# Side-chain substitutions in a nanobody against an Orientia (p)ppGpp hydrolase

The target is a (p)ppGpp hydrolase from Orientia, possibly a single domain of it.

Target sequence: MIDFYSESLINKLFRTNIRFNTKIDLDKAEKAILYAKKYHGQQKRDTGELYYTHPLEVAHMVSDYSFETDTIITAILHDTLEDTKLTKERIRYEFGGNIAEQVSDLTRVRDNKKISAMEMIQILRSQNKTELLLIKLL

Starting nanobody sequence: EVQLVESGGGVVQPGGSLRLSCAASGFTLSSYLMAWYRQAAGIERELIASIFKGGFTYYVDSVKGRFTISRDNSENTMYLQMNSLRAEDTGLYYCARRNAITVEALYWGQGTLVTVSS

Backbone model:
């Protein structure tokens, strides 16, 4: 079976670079897609489909509003720290420090303490992290 | 030295098939975003298909379902299987290595000619 979600996303990013002469790093995007698929594995959404499709759909929507490689990769990986065995240290090593910090900023666990969704939204808004807010609300 | 050499072009009737090859040297083909382009007389080169480093593929609408891009990493060679060929597929076919960030195609082969005529 063709992986529609993964191909749809990478093809959109490729077309975006061609059409708008943007500089989205397609190698990094493809790597992030493969990491999301690998680490979410057979996890399921409440609706029954494989969970990895959620962050890819989010990244697909985010790519209408941001052409920044780091934001798109962060969207692809945004649930991996919270929901999988993938670690912040591995994200830093594989994708860089900025993406690792952004994914970390999207988790609800801070200093061994869980924060509410509303607290997270207030923190991101107060720090003017508009693109991370978009990822969180989607 | 980066080199790309296309082969497999020829004359074929409409509805026929051809398989193009792109032999790469001086780099590992599977480590890069690779593409096929074609150029009809009097027209700029157009991208028709790509294979990404991780193996995903892209096709323009005019070739979807008829053309298949692939690679053989042990032979460091990329292929384009062209089925259900049409007269408008006539042209010079080039393989290229693209930069995944700039999307520039800075390394090209010399091309292989495909002529679809009855």
């Amino acid at each position: 079976m063709i992986d529609f979600y993964s191909e749809s996303l990478i093809n959109k990013l490729f077309r975006t670079n061609i059409r708008f002469n943007t500089k989205i790093d397609l190698d990094k995007a493809e790597k992030a897609i493969l990491y999301a698929k690998k680490y979410h594995g057979q996890q399921k959404r409440d609706t029954g489909e494989l969970y990895y499709t959620h962050p890819l759909e989010v990244a697909h929507m985010v790519s209408d509003y941001s052409f920044e490689t780091d934001t798109i990769i962060t969207a692809i990986l945004h649930d991996t720290l919270e929901d999988t065995k993938l670690t912040k240290e591995r994200i830093r090593y594989e994708f860089g420090g900025n993406i690792a910090e952004q994914v970390s900023d999207l988790t609800r666990v801070r200093d061994n303490k869980k924060i509410s969704a509303m607290e997270m939204i207030q923190i991101l808004r107060s720090q003017n992290k508009t693109e991370l807010l978009l990822i969180k609300l989607l | 030295e980066v080199q790309l050499v296309e082969s497999g072009g020829g004359v074929v009737q409409p509805g026929g098939s051809l398989r193009l090859s792109c032999a790469a040297s001086g780099f590992t083909l599977s480590s890069y975003l690779m593409a096929w382009y074609r150029q009809a007389a009097g027209i700029e080169r157009e991208l028709i298909a790509s294979i990404f480093k991780g193996g995903f593929t892209y096709y323009v609408d005019s070739v979807k379902g008829r053309f298949t891009i692939s690679r053989d990493n042990s032979e460091n060679t990329m292929y384009l299987q062209m089925n259900s060929l049409r007269a408008e597929d006539t042209g010079l076919y080039y393989c290229a290595r693209r930069n995944a960030i700039t999307v520039e195609a800075l390394y090209w082969g010399q091309g292989t000619l495909v002529t679809v005529s009855s």

All structures and binding effects described here are computed rather than measured.

## 1. Ile101 to Tyr

Changing Ile101 to Tyr in the nanobody's CDR3 is predicted to weaken binding greatly. Isoleucine rests against the target's Lys23 and Asp25, whereas the tyrosine variant has no reliable modelled pose, perhaps because the long ring does not fit there. The starting design remains the parent sequence, the best so far and the basis for the next variant.

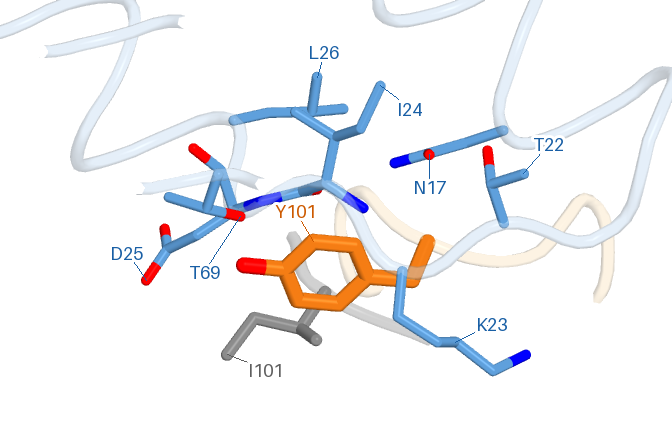
Ile101 to Tyr overlaid on the parent pose, with the old side chain gray, the new one orange and target residues, including Lys23 and Asp25, blue. Dashes in these pictures mark polar contacts in a single prediction; only those that persist from model to model count as bonds in the text.

## 2. Leu33 to Ile

The CDR1 substitution Leu33 to Ile is predicted to weaken binding sharply. Leucine touches the target's Phe14, but with isoleucine the nanobody cannot be placed confidently. Since the two are equal in size and similarly hydrophobic, branching closer to the backbone is the likely difficulty. Leu33 stays.

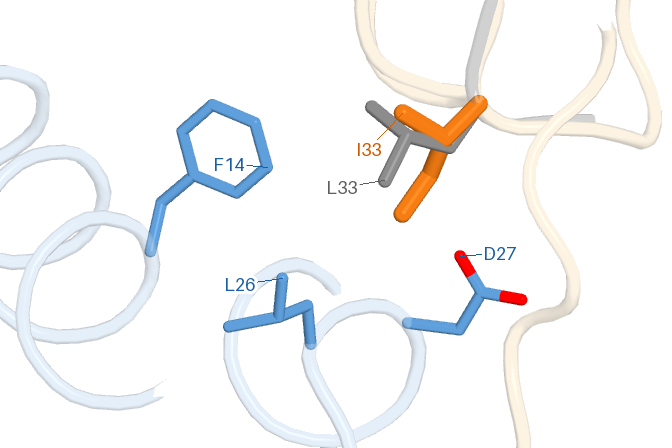
Leu33 to Ile overlaid on the parent pose, near target Phe14, Leu26 and Asp27.

## 3. Ala100 to Phe

Ala100 to Phe, in CDR3, is predicted to weaken binding severely and is set aside. Alanine lies against the target's Asp27 and forms a backbone-to-backbone hydrogen bond with its Leu26. The variant's binding mode is uncertain, possibly because a phenyl ring keeps the main chains from approaching so closely.

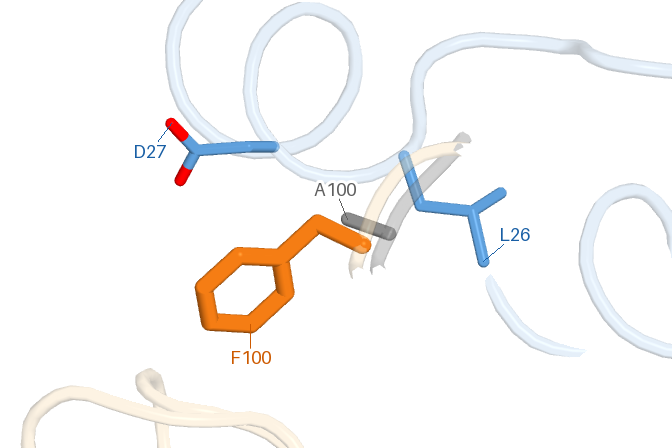
Ala100 to Phe beside target Leu26 and Asp27.

## 4. Phe52 to His

In CDR2, Phe52 to His is predicted to weaken binding by a wide margin. Phenylalanine covers a hydrophobic patch formed by the target's Ile10, Phe14 and Leu26, and no dependable complex emerges with histidine. The smaller, polar ring is probably costly to bury on this surface, so Phe52 is retained.

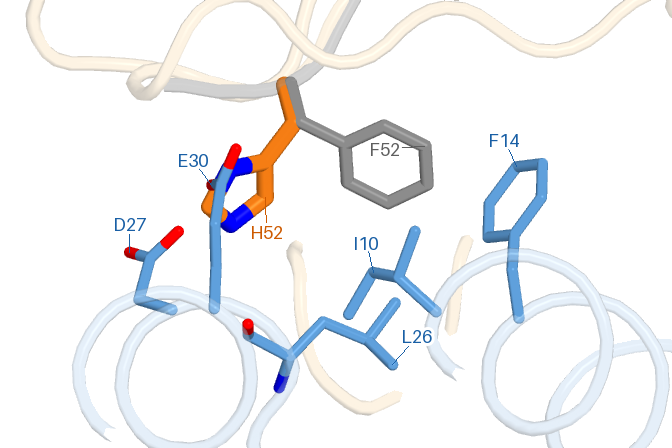
Phe52 to His overlaid on the parent pose, with target Ile10, Phe14 and Leu26.

## 5. Tyr58 to Thr

Shortening Tyr58 to Thr is predicted to weaken binding greatly. This CDR2 tyrosine lies across Asn11, Phe14 and Arg15 on a target helix. Threonine keeps a hydroxyl but presumably cannot replace the ring's broad face, and the variant's pose is unresolved. The parent sequence is unchanged.

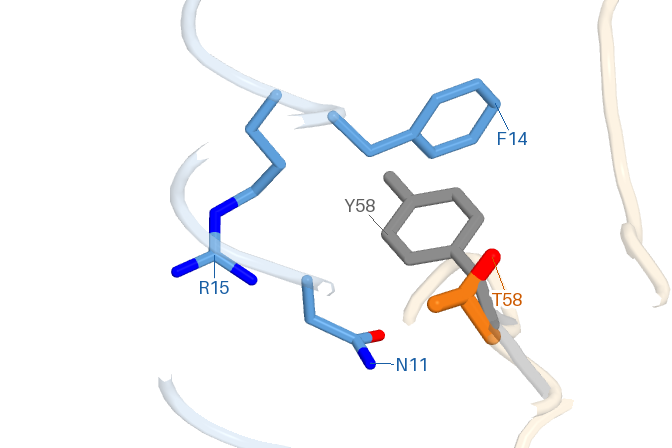
Tyr58 to Thr overlaid on the parent pose, with target Asn11, Phe14 and Arg15.

## 6. Tyr59 to Asp

Tyr59 to Asp, also in CDR2, is predicted to weaken binding sharply and is dropped. The tyrosine makes no consistent contact with the target, yet the variant lacks a credible pose. Contacts do not explain this result, though an effect on the nanobody's own structure is possible.

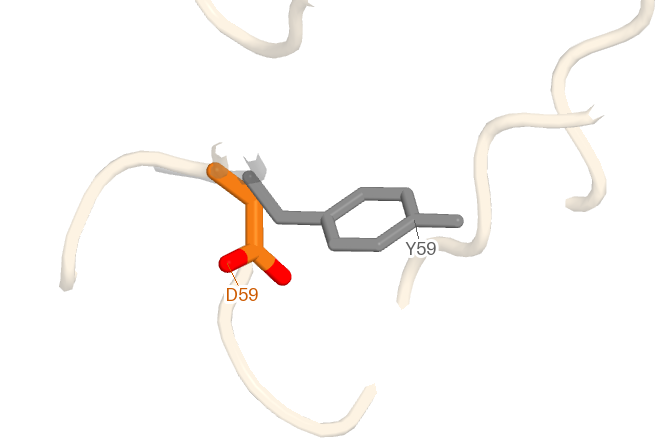
Tyr59 to Asp, with no target residue near enough to be drawn.

## 7. Gly54 to Asp

The substitution Gly54 to Asp is predicted to weaken binding severely. The backbone of this CDR2 glycine hydrogen-bonds to the target's Glu30, while the variant has no well-defined interface. Aspartate may repel the glutamate, or strain a turn that depends on glycine's flexibility. Gly54 is kept.

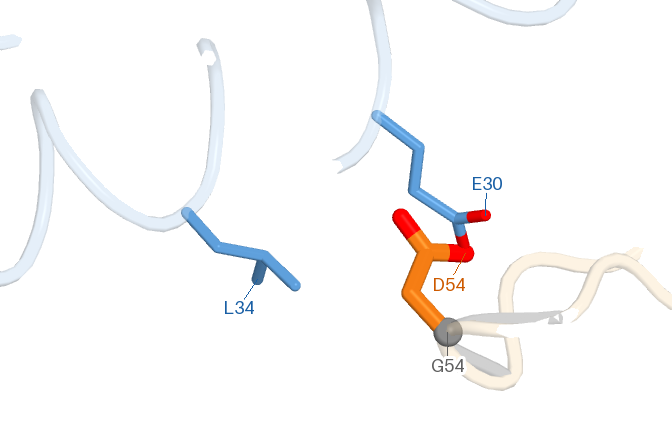
Gly54 to Asp overlaid on the parent pose, near target Glu30 and Leu34.

## 8. Tyr58 to Leu

Changing Tyr58 to Leu is predicted to weaken binding greatly, so tyrosine stays. Its packing against the target's Asn11, Phe14 and Arg15 again gives way to an uncertain pose. Together with the threonine variant, this suggests that neither a hydroxyl nor aliphatic bulk can stand in for the flat, far-reaching ring.

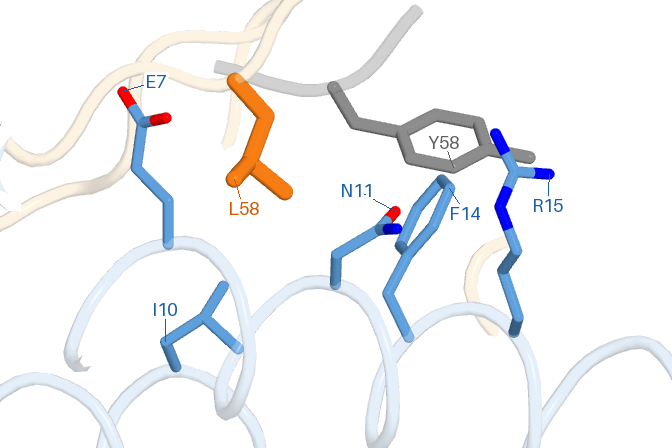
Tyr58 to Leu facing target Asn11, Phe14 and Arg15.

## 9. Phe56 to Ile

Phe56 to Ile, in CDR2, is predicted to weaken binding sharply and is not carried forward. Phenylalanine meets the target's Ser6, Glu7 and Ile10 on one helix and Glu30 and Leu34 on another. The variant cannot be positioned reliably, perhaps because isoleucine's β-branch crowds the site or distorts the loop.

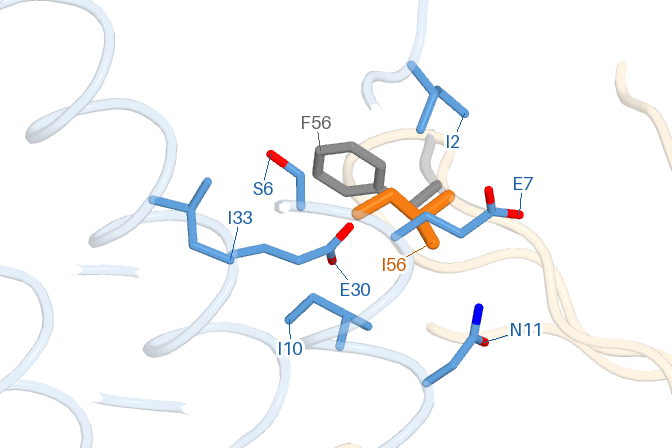
Phe56 to Ile among target Ser6, Glu7, Ile10 and Glu30.

## 10. Thr102 to Gly

In CDR3, Thr102 to Gly is predicted to weaken binding by a wide margin. Threonine only grazes the target's Lys23, too little contact to explain why the variant has no settled pose. Glycine may make the loop too flexible to hold neighbouring residues in place. Thr102 remains.

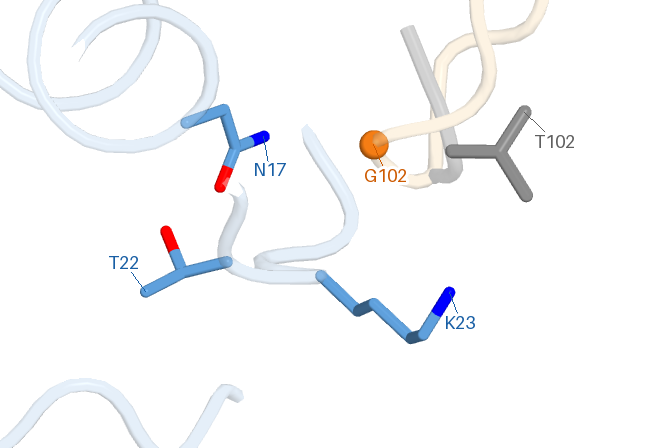
Thr102 to Gly near target Asn17, Thr22 and Lys23.

## 11. Phe56 to Leu

Changing Phe56 to Leu is predicted to strengthen binding. Leucine loses the ring's contact with the target's Leu34 but keeps Ser6, Glu7, Ile10 and Glu30, and its backbone gains a hydrogen bond to Glu30. Nearby, the nanobody's Phe52 now reaches target Glu30, and its Lys53 meets target Asp27.

The smaller side chain may let CDR2 settle closer to the target. Size cannot be the whole explanation, given the isoleucine result, so leucine's branching farther from the backbone probably matters too. This variant becomes the parent sequence.

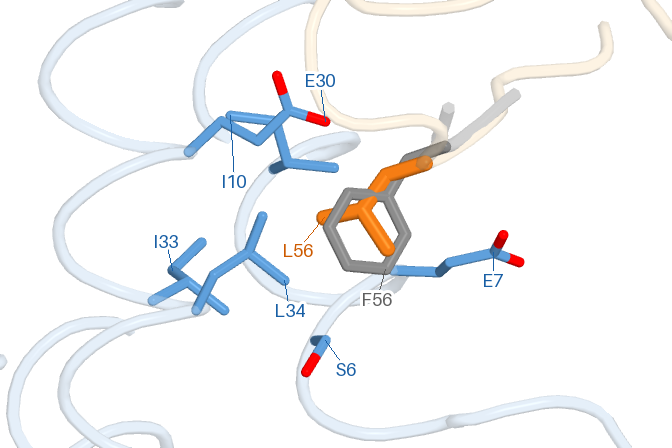
Phe56 to Leu among target Ser6, Glu7, Ile10, Glu30 and Leu34.

## 12. Lys53 to His

Relative to the new parent sequence, Lys53 to His is predicted to weaken binding severely. This CDR2 lysine lies against the target's Asp27 while its backbone hydrogen-bonds to Glu30. Histidine, rigid and mostly uncharged, probably suits that acidic surface less well and yields no trustworthy pose. Lys53 is retained.

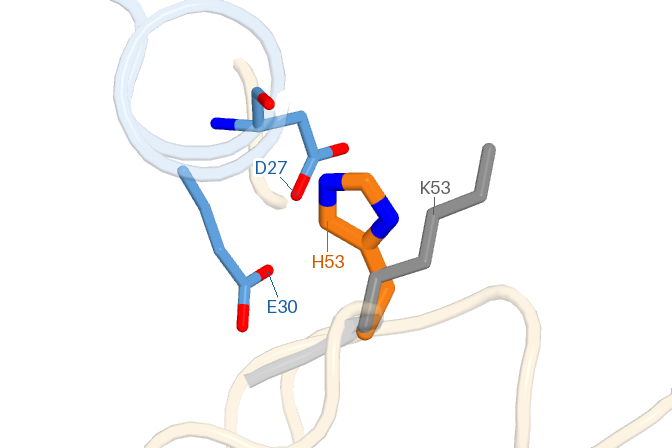
Lys53 to His overlaid on the parent pose, with target Asp27 and Glu30.

## 13. Lys53 to Asn

Lys53 to Asn is predicted to weaken binding greatly and is discarded. Asparagine could in principle keep the backbone bond to the target's Glu30, yet the complex is poorly defined. Both replacements give up length and positive charge, suggesting that one or both matter beside target Asp27.

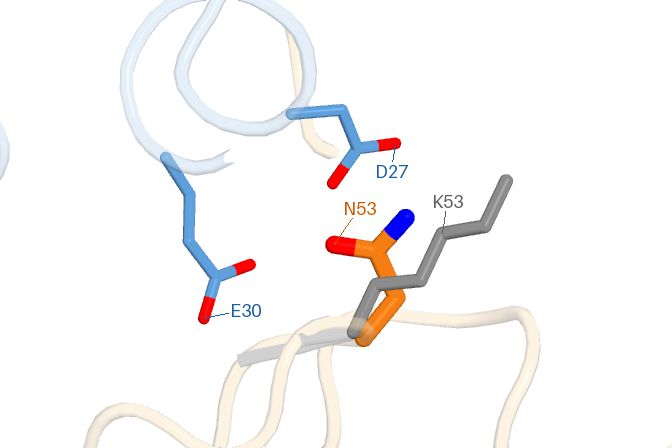
Lys53 to Asn overlaid on the parent pose, with target Asp27 and Glu30.

## 14. Ala100 to Val

Enlarging Ala100 to Val is predicted to weaken binding sharply. Where alanine pairs with the backbone of the target's Leu26 and touches Asp27, valine gives no reliable arrangement. As phenylalanine fares similarly, the site appears to leave little room beyond a methyl group. Alanine stays.

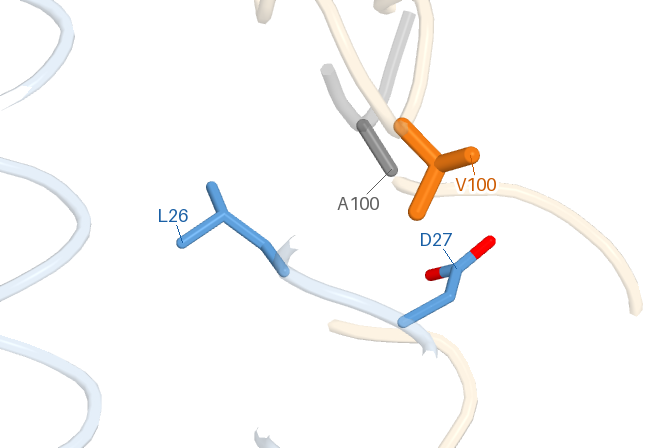
Ala100 to Val overlaid on the parent pose, beside target Leu26 and Asp27.

## 15. Arg98 to Leu

The CDR3 substitution Arg98 to Leu is predicted to strengthen binding greatly. Both side chains lie against the target's Phe14, so a change of partner does not explain the gain. Leucine plausibly offers the ring a better nonpolar surface and avoids the cost of partly burying a charge. The variant, which also carries Leu56, becomes the parent sequence.

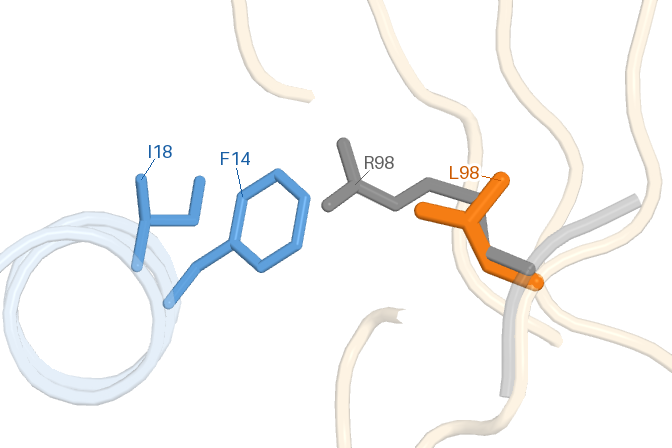
Arg98 to Leu beside target Phe14 and Ile18.

## 16. Gly55 to His

Gly55 to His, in CDR2, is predicted to weaken binding severely. The glycine backbone hydrogen-bonds to the target's Glu30, whereas the variant's placement is uncertain. A bulky side chain may disfavor the turn that presents this backbone to the glutamate. The parent sequence keeps Gly55.

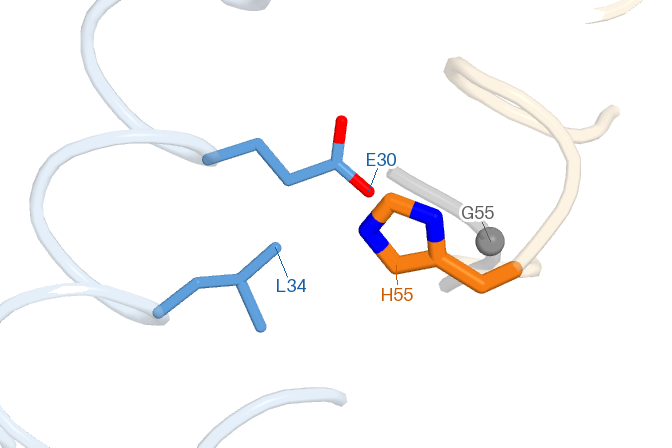
Gly55 to His overlaid on the parent pose, near target Glu30 and Leu34.

## The preferred design and what the target favors

The best design combines Phe56 to Leu with Arg98 to Leu and is predicted to bind far more strongly than the starting nanobody, through a confidently modelled interface.

Final nanobody sequence: EVQLVESGGGVVQPGGSLRLSCAASGFTLSSYLMAWYRQAAGIERELIASIFKGGLTYYVDSVKGRFTISRDNSENTMYLQMNSLRAEDTGLYYCARLNAITVEALYWGQGTLVTVSS

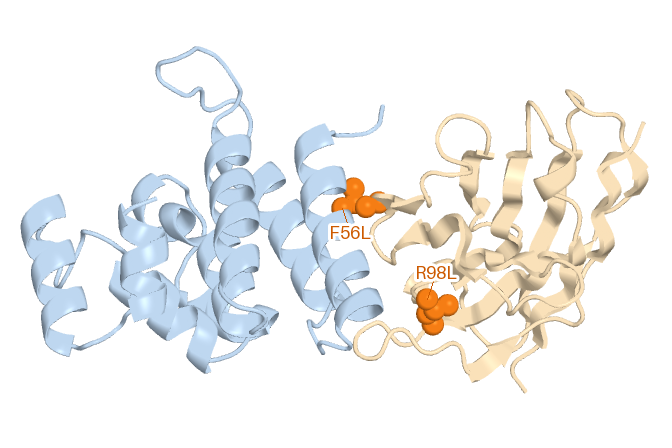
The whole final complex, with the target pale blue, the nanobody pale orange and its Leu56 and Leu98 side chains as orange spheres.

The predictions favor a largely nonpolar enclosure for the target's Phe14, supplied by the nanobody's Leu47, Ser50, Phe52, Tyr58, Leu98 and Val103. Among the residues compared, they prefer phenylalanine to histidine at 52, tyrosine to smaller side chains at 58, and leucine to charged arginine at 98.

Around the target's Glu30, they favor a CDR2 loop that offers backbone hydrogen bonds from positions 53 to 56, with a long, positive lysine at 53, glycines at 54 and 55, and leucine at 56. The adjoining Thr57 hydrogen-bonds to target Glu7. In CDR3, they favor a small Ala100 against the backbone of target Leu26, with Ile101 and Thr102 retained beside target Lys23.

The nanobody changes that the predictions advise against are added bulk at 100 or 101, β-branched isoleucine at 33 or 56, acidic or bulky replacements for the CDR2 glycines, and the loss of Tyr59 or Thr102, which appear to matter despite little or no direct contact.